Side-chain preferences of a minibinder against Campylobacter MobC

The surface covered on Campylobacter MobC was a helical face rich in leucine and isoleucine, with a charged loop between its helices and a lysine-rich stretch leading into them. All structures and binding changes described here were computed from predicted interfaces, and none was measured.

Target sequence: MKSYKSIRKTIRFTDDEFSTIKEKMELGNYSNFTEFALHSMINKKPSKAKSINKEYLLELNRIGNNLNQLTRKLNKGDRLNNLSLSAIIDIRDSINSLKEKI

Starting binder, 87 residues: SIEEMKAEIRELDAETRAKFERVQASDDISPEEKAQFRSAYNSYQNLKDVVMNADPDDEEREEEYLSVAQVVSAIMLLLVRAFASLL

The predicted pose of the binder on its target:
């Protein structure tokens, strides 16, 4: 019995996305998009896209800013008296926040 | 001592770097998130280099360098844990 392709799904690509797909098809000697897509999707192990929530990314940016401030002061030779305590407290609070989100 | 902290940082740095490279090479992580992790990693590396280049004979700044080294160690452990959760 012949299997039919009875299910249709439509995908839209940006120009950059499709250019990348064409490059990969050429490297693998595929000229038929349907066969390339089926081979790629069927043979790839399913996985969730991995990401961290936006609150975690916000805290990473905050930590990075505090690290950069400390680096600038140390490179200038400045002492870290009052600012080092404030920066250390802020970094500690950010670390605790990130532990709760992981 | 600052030299003991430097040795601990060297060990943690190797693990942190290895996991960072795996995160950057992953096809499952978006380019935007890779860029955010790279920004945080670069900030850590810059501060770590300041600690690693600290003059061991600079007694006037030793307490400041020890405080900063503790911050570097804490951030390295946080980064290692975050990277591990993505791998």
């Amino acid at each position: 019995m012949k299997s039919y392709k009875s299910i249709r799904k439509t995908i839209r690509f940006t120009d950059d996305e499709f250019s990348t797909i064409k490059e990969k098809m050429e490297l693998g000697n595929y000229s038929n998009f349907t066969e390339f897509a089926l081979h790629s999707m069927i043979n790839k192990k399913p996985s969730k896209a991995k990401s961290i929530n936006k609150e975690y990314l916000l805290e990473l940016n905050r930590i990075g800013n505090n690290l950069n401030q400390l680096t600038r002061k140390l490179n200038k030779g400045d002492r870290l008296n009052n600012l080092s305590l404030s920066a250390i407290i802020d970094i500690r609070d950010s670390i605790n926040s990130l532990k709760e989100k992981i | 001592s600052i030299e003991e902290m430097k040795a601990e940082i060297r060990e943690l740095d190797a693990e942190t770097r290895a996991k960072f490279e795996r995160v950057q090479a992953s096809d499952d992580i978006s380019p935007e998130e890779k860029a955010q992790f790279r920004s945080a990693y670069n900030s850590y590396q810059n501060l770590k280099d300041v600690v690693m280049n600290a003059d061991p004979d600079d007694e006037e700044r030793e307490e400041e360098y020890l405080s900063v080294a503790q911050v570097v160690s804490a951030i390295m452990l946080l980064l290692v844990r975050a990277f591990a959760s993505l791998l």

Each variant was made from, and compared with, the best design so far, called the template. All mutations were in the binder, and MobC residues are marked as the target's.

I75Y, in helix 3, raised predicted affinity sharply. The starting design had no reliable placement on MobC, whereas the tyrosine lay against target L60, I63, G64 and L67 and hydrogen-bonded to the backbone of that L60. A broad ring with a polar tip probably suited the space beside the glycine. This variant became the template.

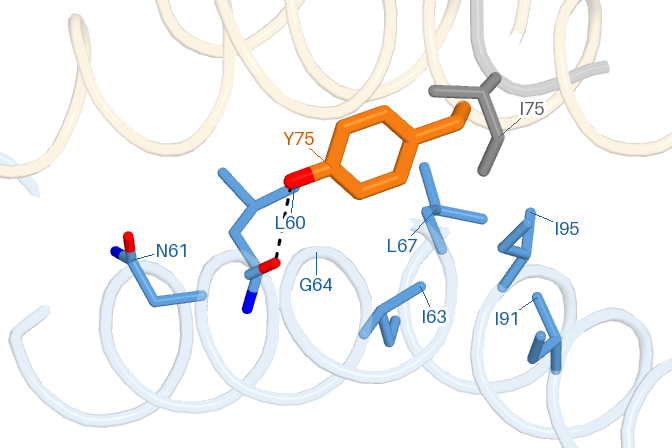
I75Y near target L60, I63, G64 and L67, with the old side chain gray, the new one orange and target residues blue. Only one of the repeated predictions is pictured each time, with dashes for its possible hydrogen bonds; the text goes by what most predictions agree on, which may be fewer bonds.

F37I, in helix 2, left predicted binding about the same and was not kept. Phenylalanine had touched target I52 and L57, while isoleucine reached only L57. A smaller hydrophobic residue apparently sufficed here.

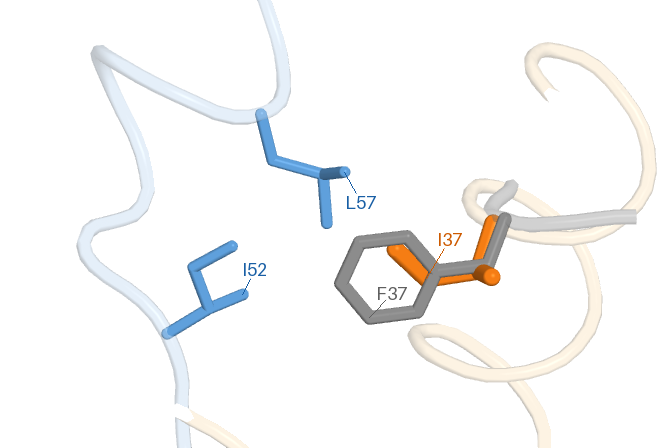
F37I beside target I52 and L57.

With the loop mutation D28E, predicted affinity hardly moved. Both residues rested against target K50 and shared a backbone hydrogen bond with it. Glutamate added a salt bridge to that lysine, but such pairs often contribute little when exposed to water. The template kept D28.

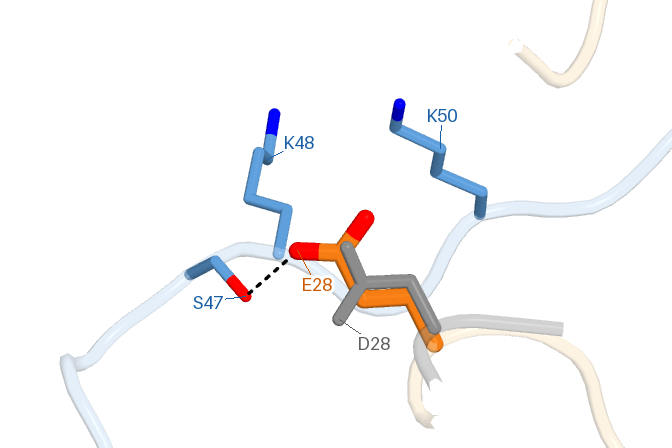
D28E with target S47, K48 and K50.

L79A/R81A/L86G, all in helix 3, was expected to be a far weaker binder and was dropped. In the template, L79 had grazed target L60, R81 had met target I102, and L86 had covered target K50, S51 and I52. With all three shortened, the binder could no longer be placed reliably. Lost packing and a helix-loosening glycine were both plausible causes.

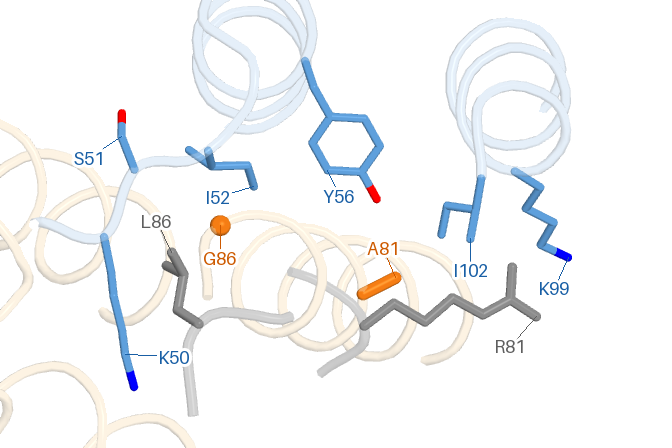
L86G and R81A laid onto the template's pose, near target K50, S51, I52 and I102.

E60Q, in helix 3, made no real difference to predicted binding, so the template stood. The salt bridge to target R79 disappeared while the backbone hydrogen bond to it remained, suggesting that this charge was dispensable.

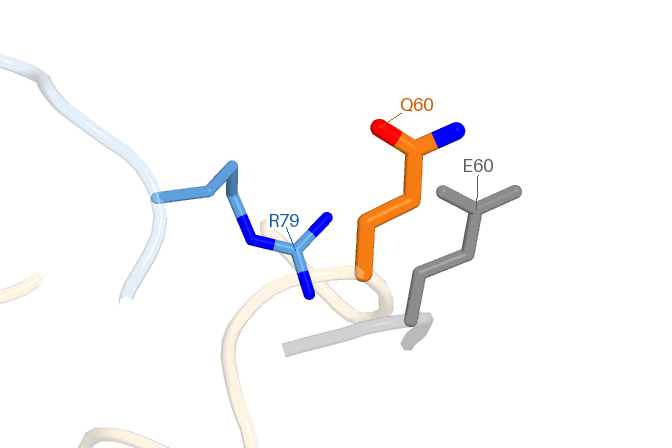
E60Q beside target R79.

For S39K/Y75M/L79W, predicted affinity fell steeply. Methionine touched target I63 and I95 but lacked tyrosine's hydrogen bond and its contacts with target L60, G64 and L67. W79 did lean on target L60, while K39, like the serine before it, only brushed target N61. Losing the tyrosine was the likeliest cause, though it was not isolated here. The variant was discarded.

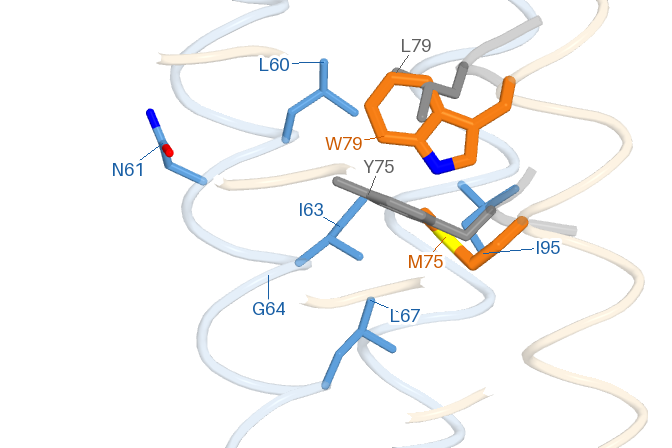
Y75M and L79W among target L60, I63, G64, L67 and I95.

S67T/Y75L/R81K gave weaker predicted binding and was set aside. T67 and K81 preserved the contacts with target I88 and I102, respectively. L75 reached target I63, L67 and I95, but gave up target L60 and G64 and had no hydroxyl to offer. That pointed tentatively to position 75 needing more than hydrophobicity.

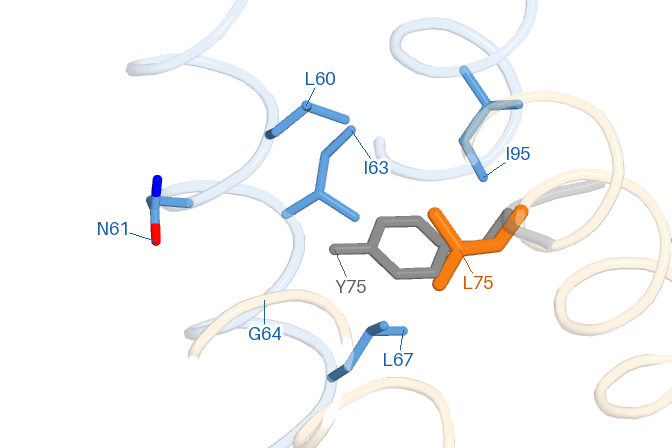
Y75L with target L60, I63, G64, L67 and I95.

A74L, in helix 3, was predicted to bind about as well as the template and was not adopted. Alanine already touched target I95, and leucine did the same. There seemed to be room for extra bulk but little reward for it.

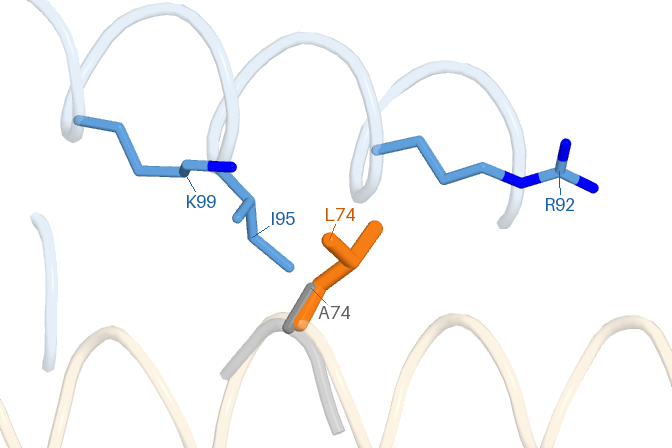
A74L near target R92, I95 and K99.

Predicted affinity held roughly level with V50A/V71E/L87G, although the binder shifted. A50 lost valine's contact with target L74, G87 lost a light touch on target K50, and E71 settled against target I88. New helix 2 packing on target L60 and L67 may have offset the losses. The template was unchanged.

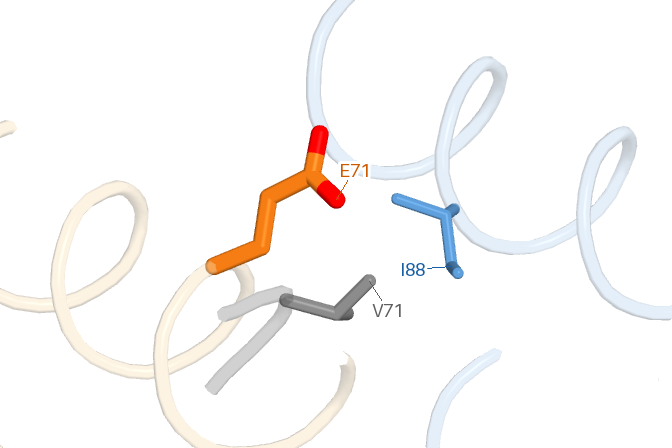
V71E beside target I88, with the old binder laid onto the new pose.

F37Y/V71M/L86Y made predicted binding much weaker and was rejected. M71 packed among target L67, I88, I91, R92 and I95, a patch valine had only skimmed. However, Y37 lost target I52, and Y86 gave up leucine's hold on target K50, S51 and I52. The backbone bond from binder D28 to target K50 also went. Loosening that target loop may have outweighed the added packing.

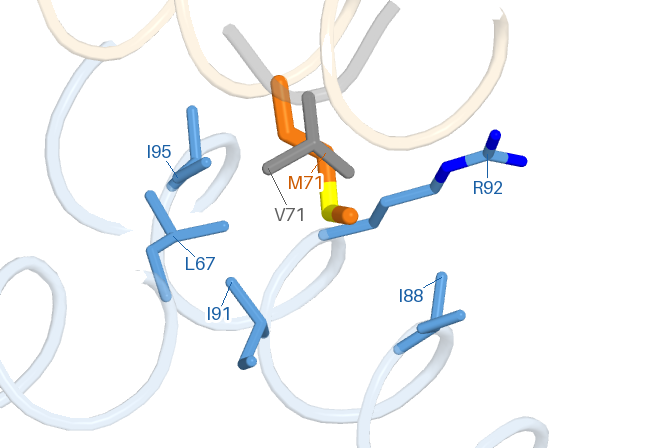
V71M among target L67, I88, I91, R92 and I95.

A40V/L47K/E64Q lowered predicted affinity and was not carried forward. In helix 2, L47 had sat against target L67, L70 and T71. Lysine kept only the first of these and hydrogen-bonded to target G64 and N68. Q64 lost the salt bridge to target R79, and V40 made only glancing contact. Either the charge near a hydrophobic patch or the missing ion pair could have been responsible.

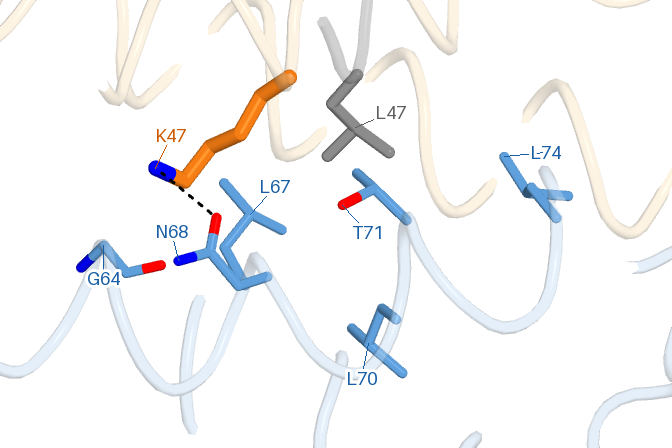
L47K with target G64, L67, N68, L70 and T71.

Q36G, in helix 2, had little effect on predicted binding. Glutamine had lain against target L57, which glycine scarcely reached, so that contact appeared to matter little. The template retained Q36.

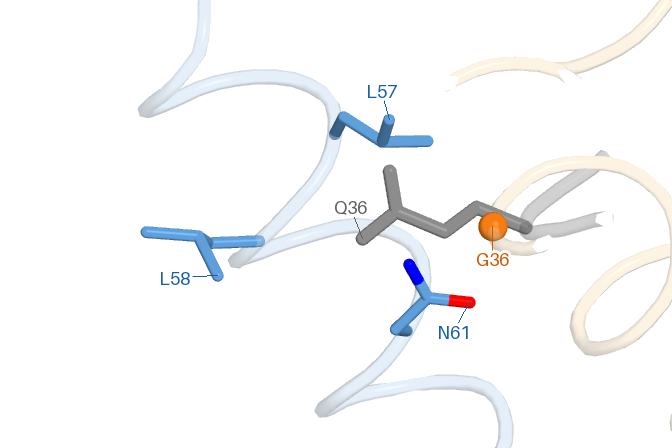
Q36G near target L57, L58 and N61.

With V71I/R81K/A82I, all in helix 3, predicted affinity rose. I71 turned valine's marginal contacts into packing against target L67, I88, I91 and R92. I82 reached target I52, L60 and I102, where alanine had met target Y56. K81 stayed on target I102 and added a hydrogen bond to the backbone of target K99. Fuller hydrophobic packing was a reasonable explanation, though no single mutation could be credited. All three joined Y75 in the new template.

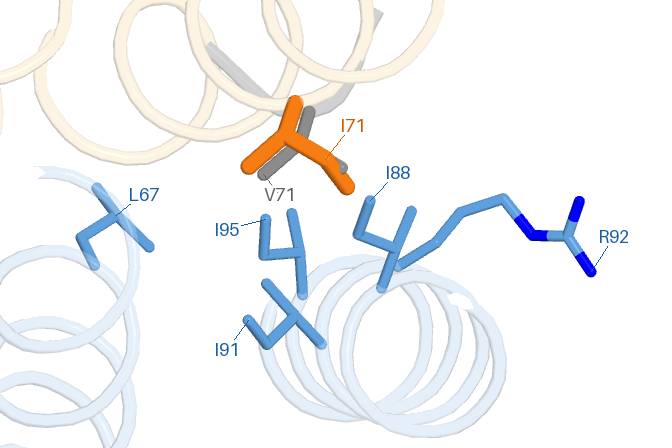
V71I among target L67, I88, I91, R92 and I95.

Y75L, made alone on this template, produced a much weaker predicted binder. Leucine retained target L67 and I95 but lost target L60 and I63, along with the hydrogen bond. Binder D28 also lost its bonds to target S47 and K50. This isolated the value of the tyrosine, which stayed, although it did not separate the ring's contribution from the hydroxyl's.

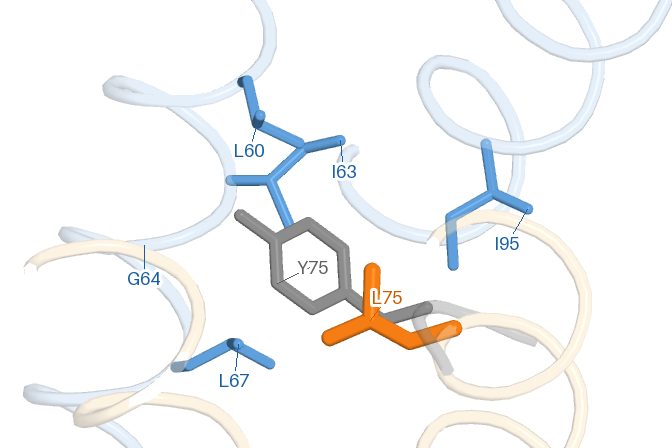
Y75L beside target L60, I63, G64, L67 and I95.

The loop mutation I29Y caused a large fall in predicted affinity and was dropped. Both side chains only grazed target K50, so their own contacts did not explain it. Nearby, binder D28 lost target S47 and binder E33 lost packing on target S51 and L57, perhaps because the ring disturbed the loop.

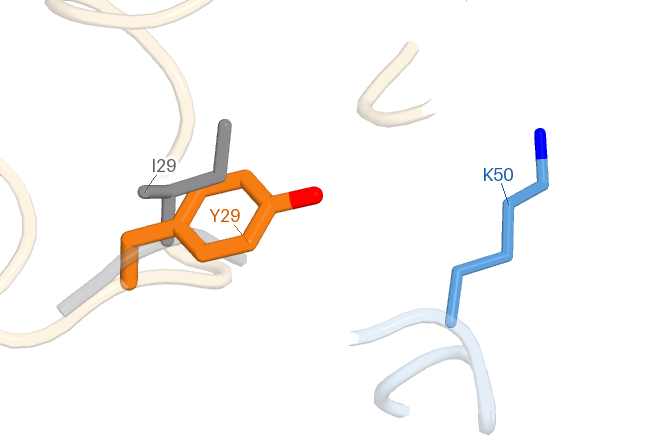
I29Y near target K50.

Q36A/N42D/R61E came out about even in predicted binding, but in a different pose. A36 lost glutamine's contacts with target L57 and N61, and D42 just reached target R62. E61 had no steady partner, whereas arginine had engaged target D78 and R79. With the binder repositioned, the tie said little about the individual mutations, and none was kept.

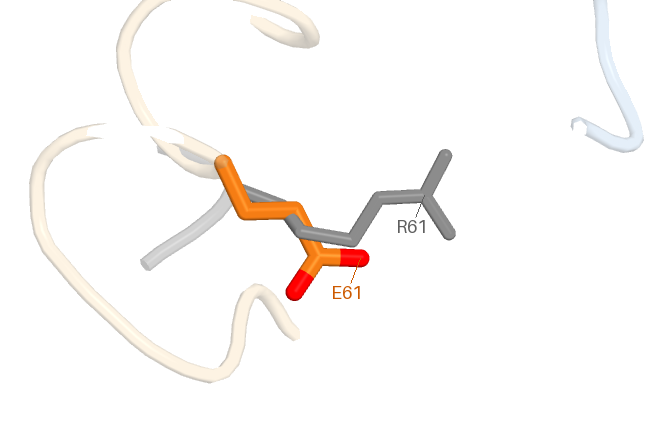
R61E with the old binder laid onto the new pose and no target residue close enough to draw.

After I29V, predicted affinity was essentially unchanged, and so was the template. Valine made the same faint contact with target K50 as isoleucine. The position thus seemed to accept a small branched residue more readily than an aromatic one.

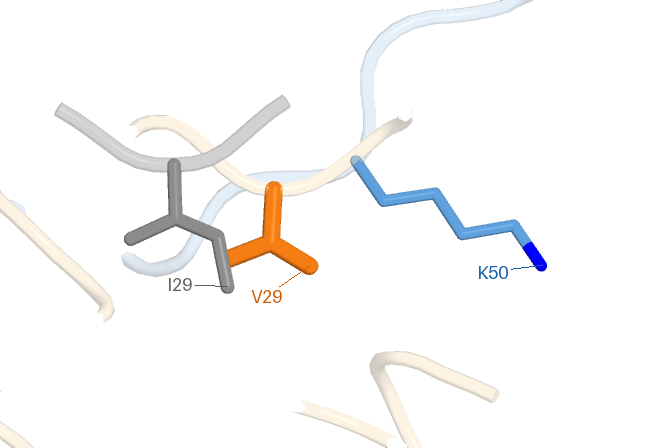
I29V near target K50.

N46H/I71R/K81N weakened predicted binding greatly and left no dependable pose. N46 had only brushed target T71, but I71 had occupied the patch around target L67, I88 and I91, and K81 had held target K99 and I102. Arginine in that patch, next to target R92, was a likely liability, though the other mutations may have contributed. The variant was discarded.

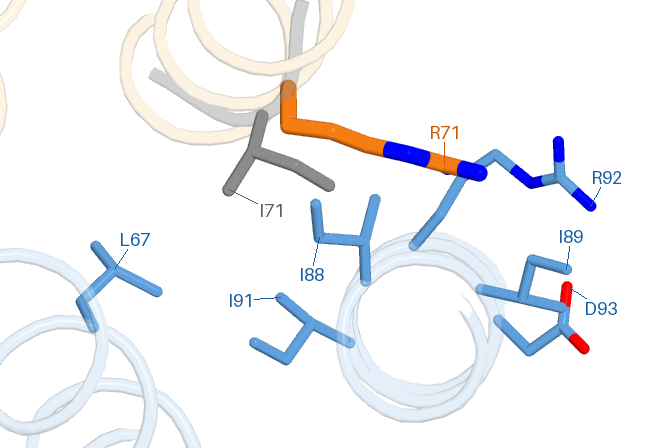
I71R laid onto the template's pose, near target L67, I88, I91 and R92.

The best design overall carried V71I/I75Y/R81K/A82I. It had a confidently modelled interface and was expected to be a far stronger binder than the start.

Final sequence: SIEEMKAEIRELDAETRAKFERVQASDDISPEEKAQFRSAYNSYQNLKDVVMNADPDDEEREEEYLSVAQIVSAYMLLLVKIFASLL

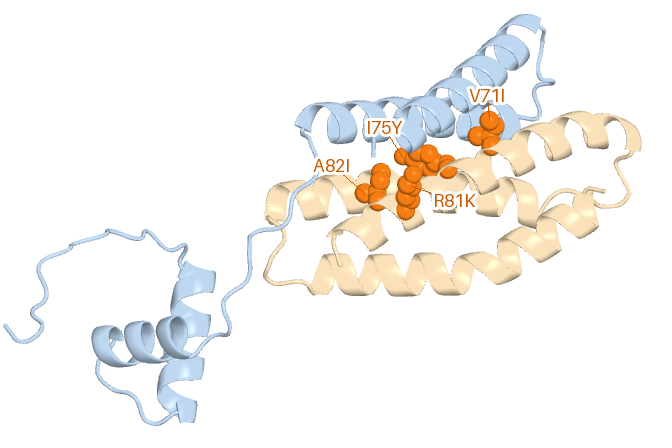
The final complex, with the target pale blue, the binder pale orange and side chains that differ from the start as orange spheres.

Against this target, the predictions most clearly favored tyrosine at binder position 75, packing around target L60, I63 and L67 while hydrogen-bonding to the target backbone. As a group, they also favored isoleucines at 71 and 82 with lysine at 81. Binder F37, L47 and L78 extended the hydrophobic face, D28, E33 and L86 held the target loop around K50 and S51, and binder E64 paired with target R79.

Single substitutions at binder positions 28, 36, 37, 60 and 74 were tolerated without predicted gain. The clearest things to avoid were leucine at 75 and tyrosine at 29. With less certainty, because they came in combinations, the predictions also disfavored methionine at 75, positive charge at 47 or 71, and replacing L86 with glycine or tyrosine.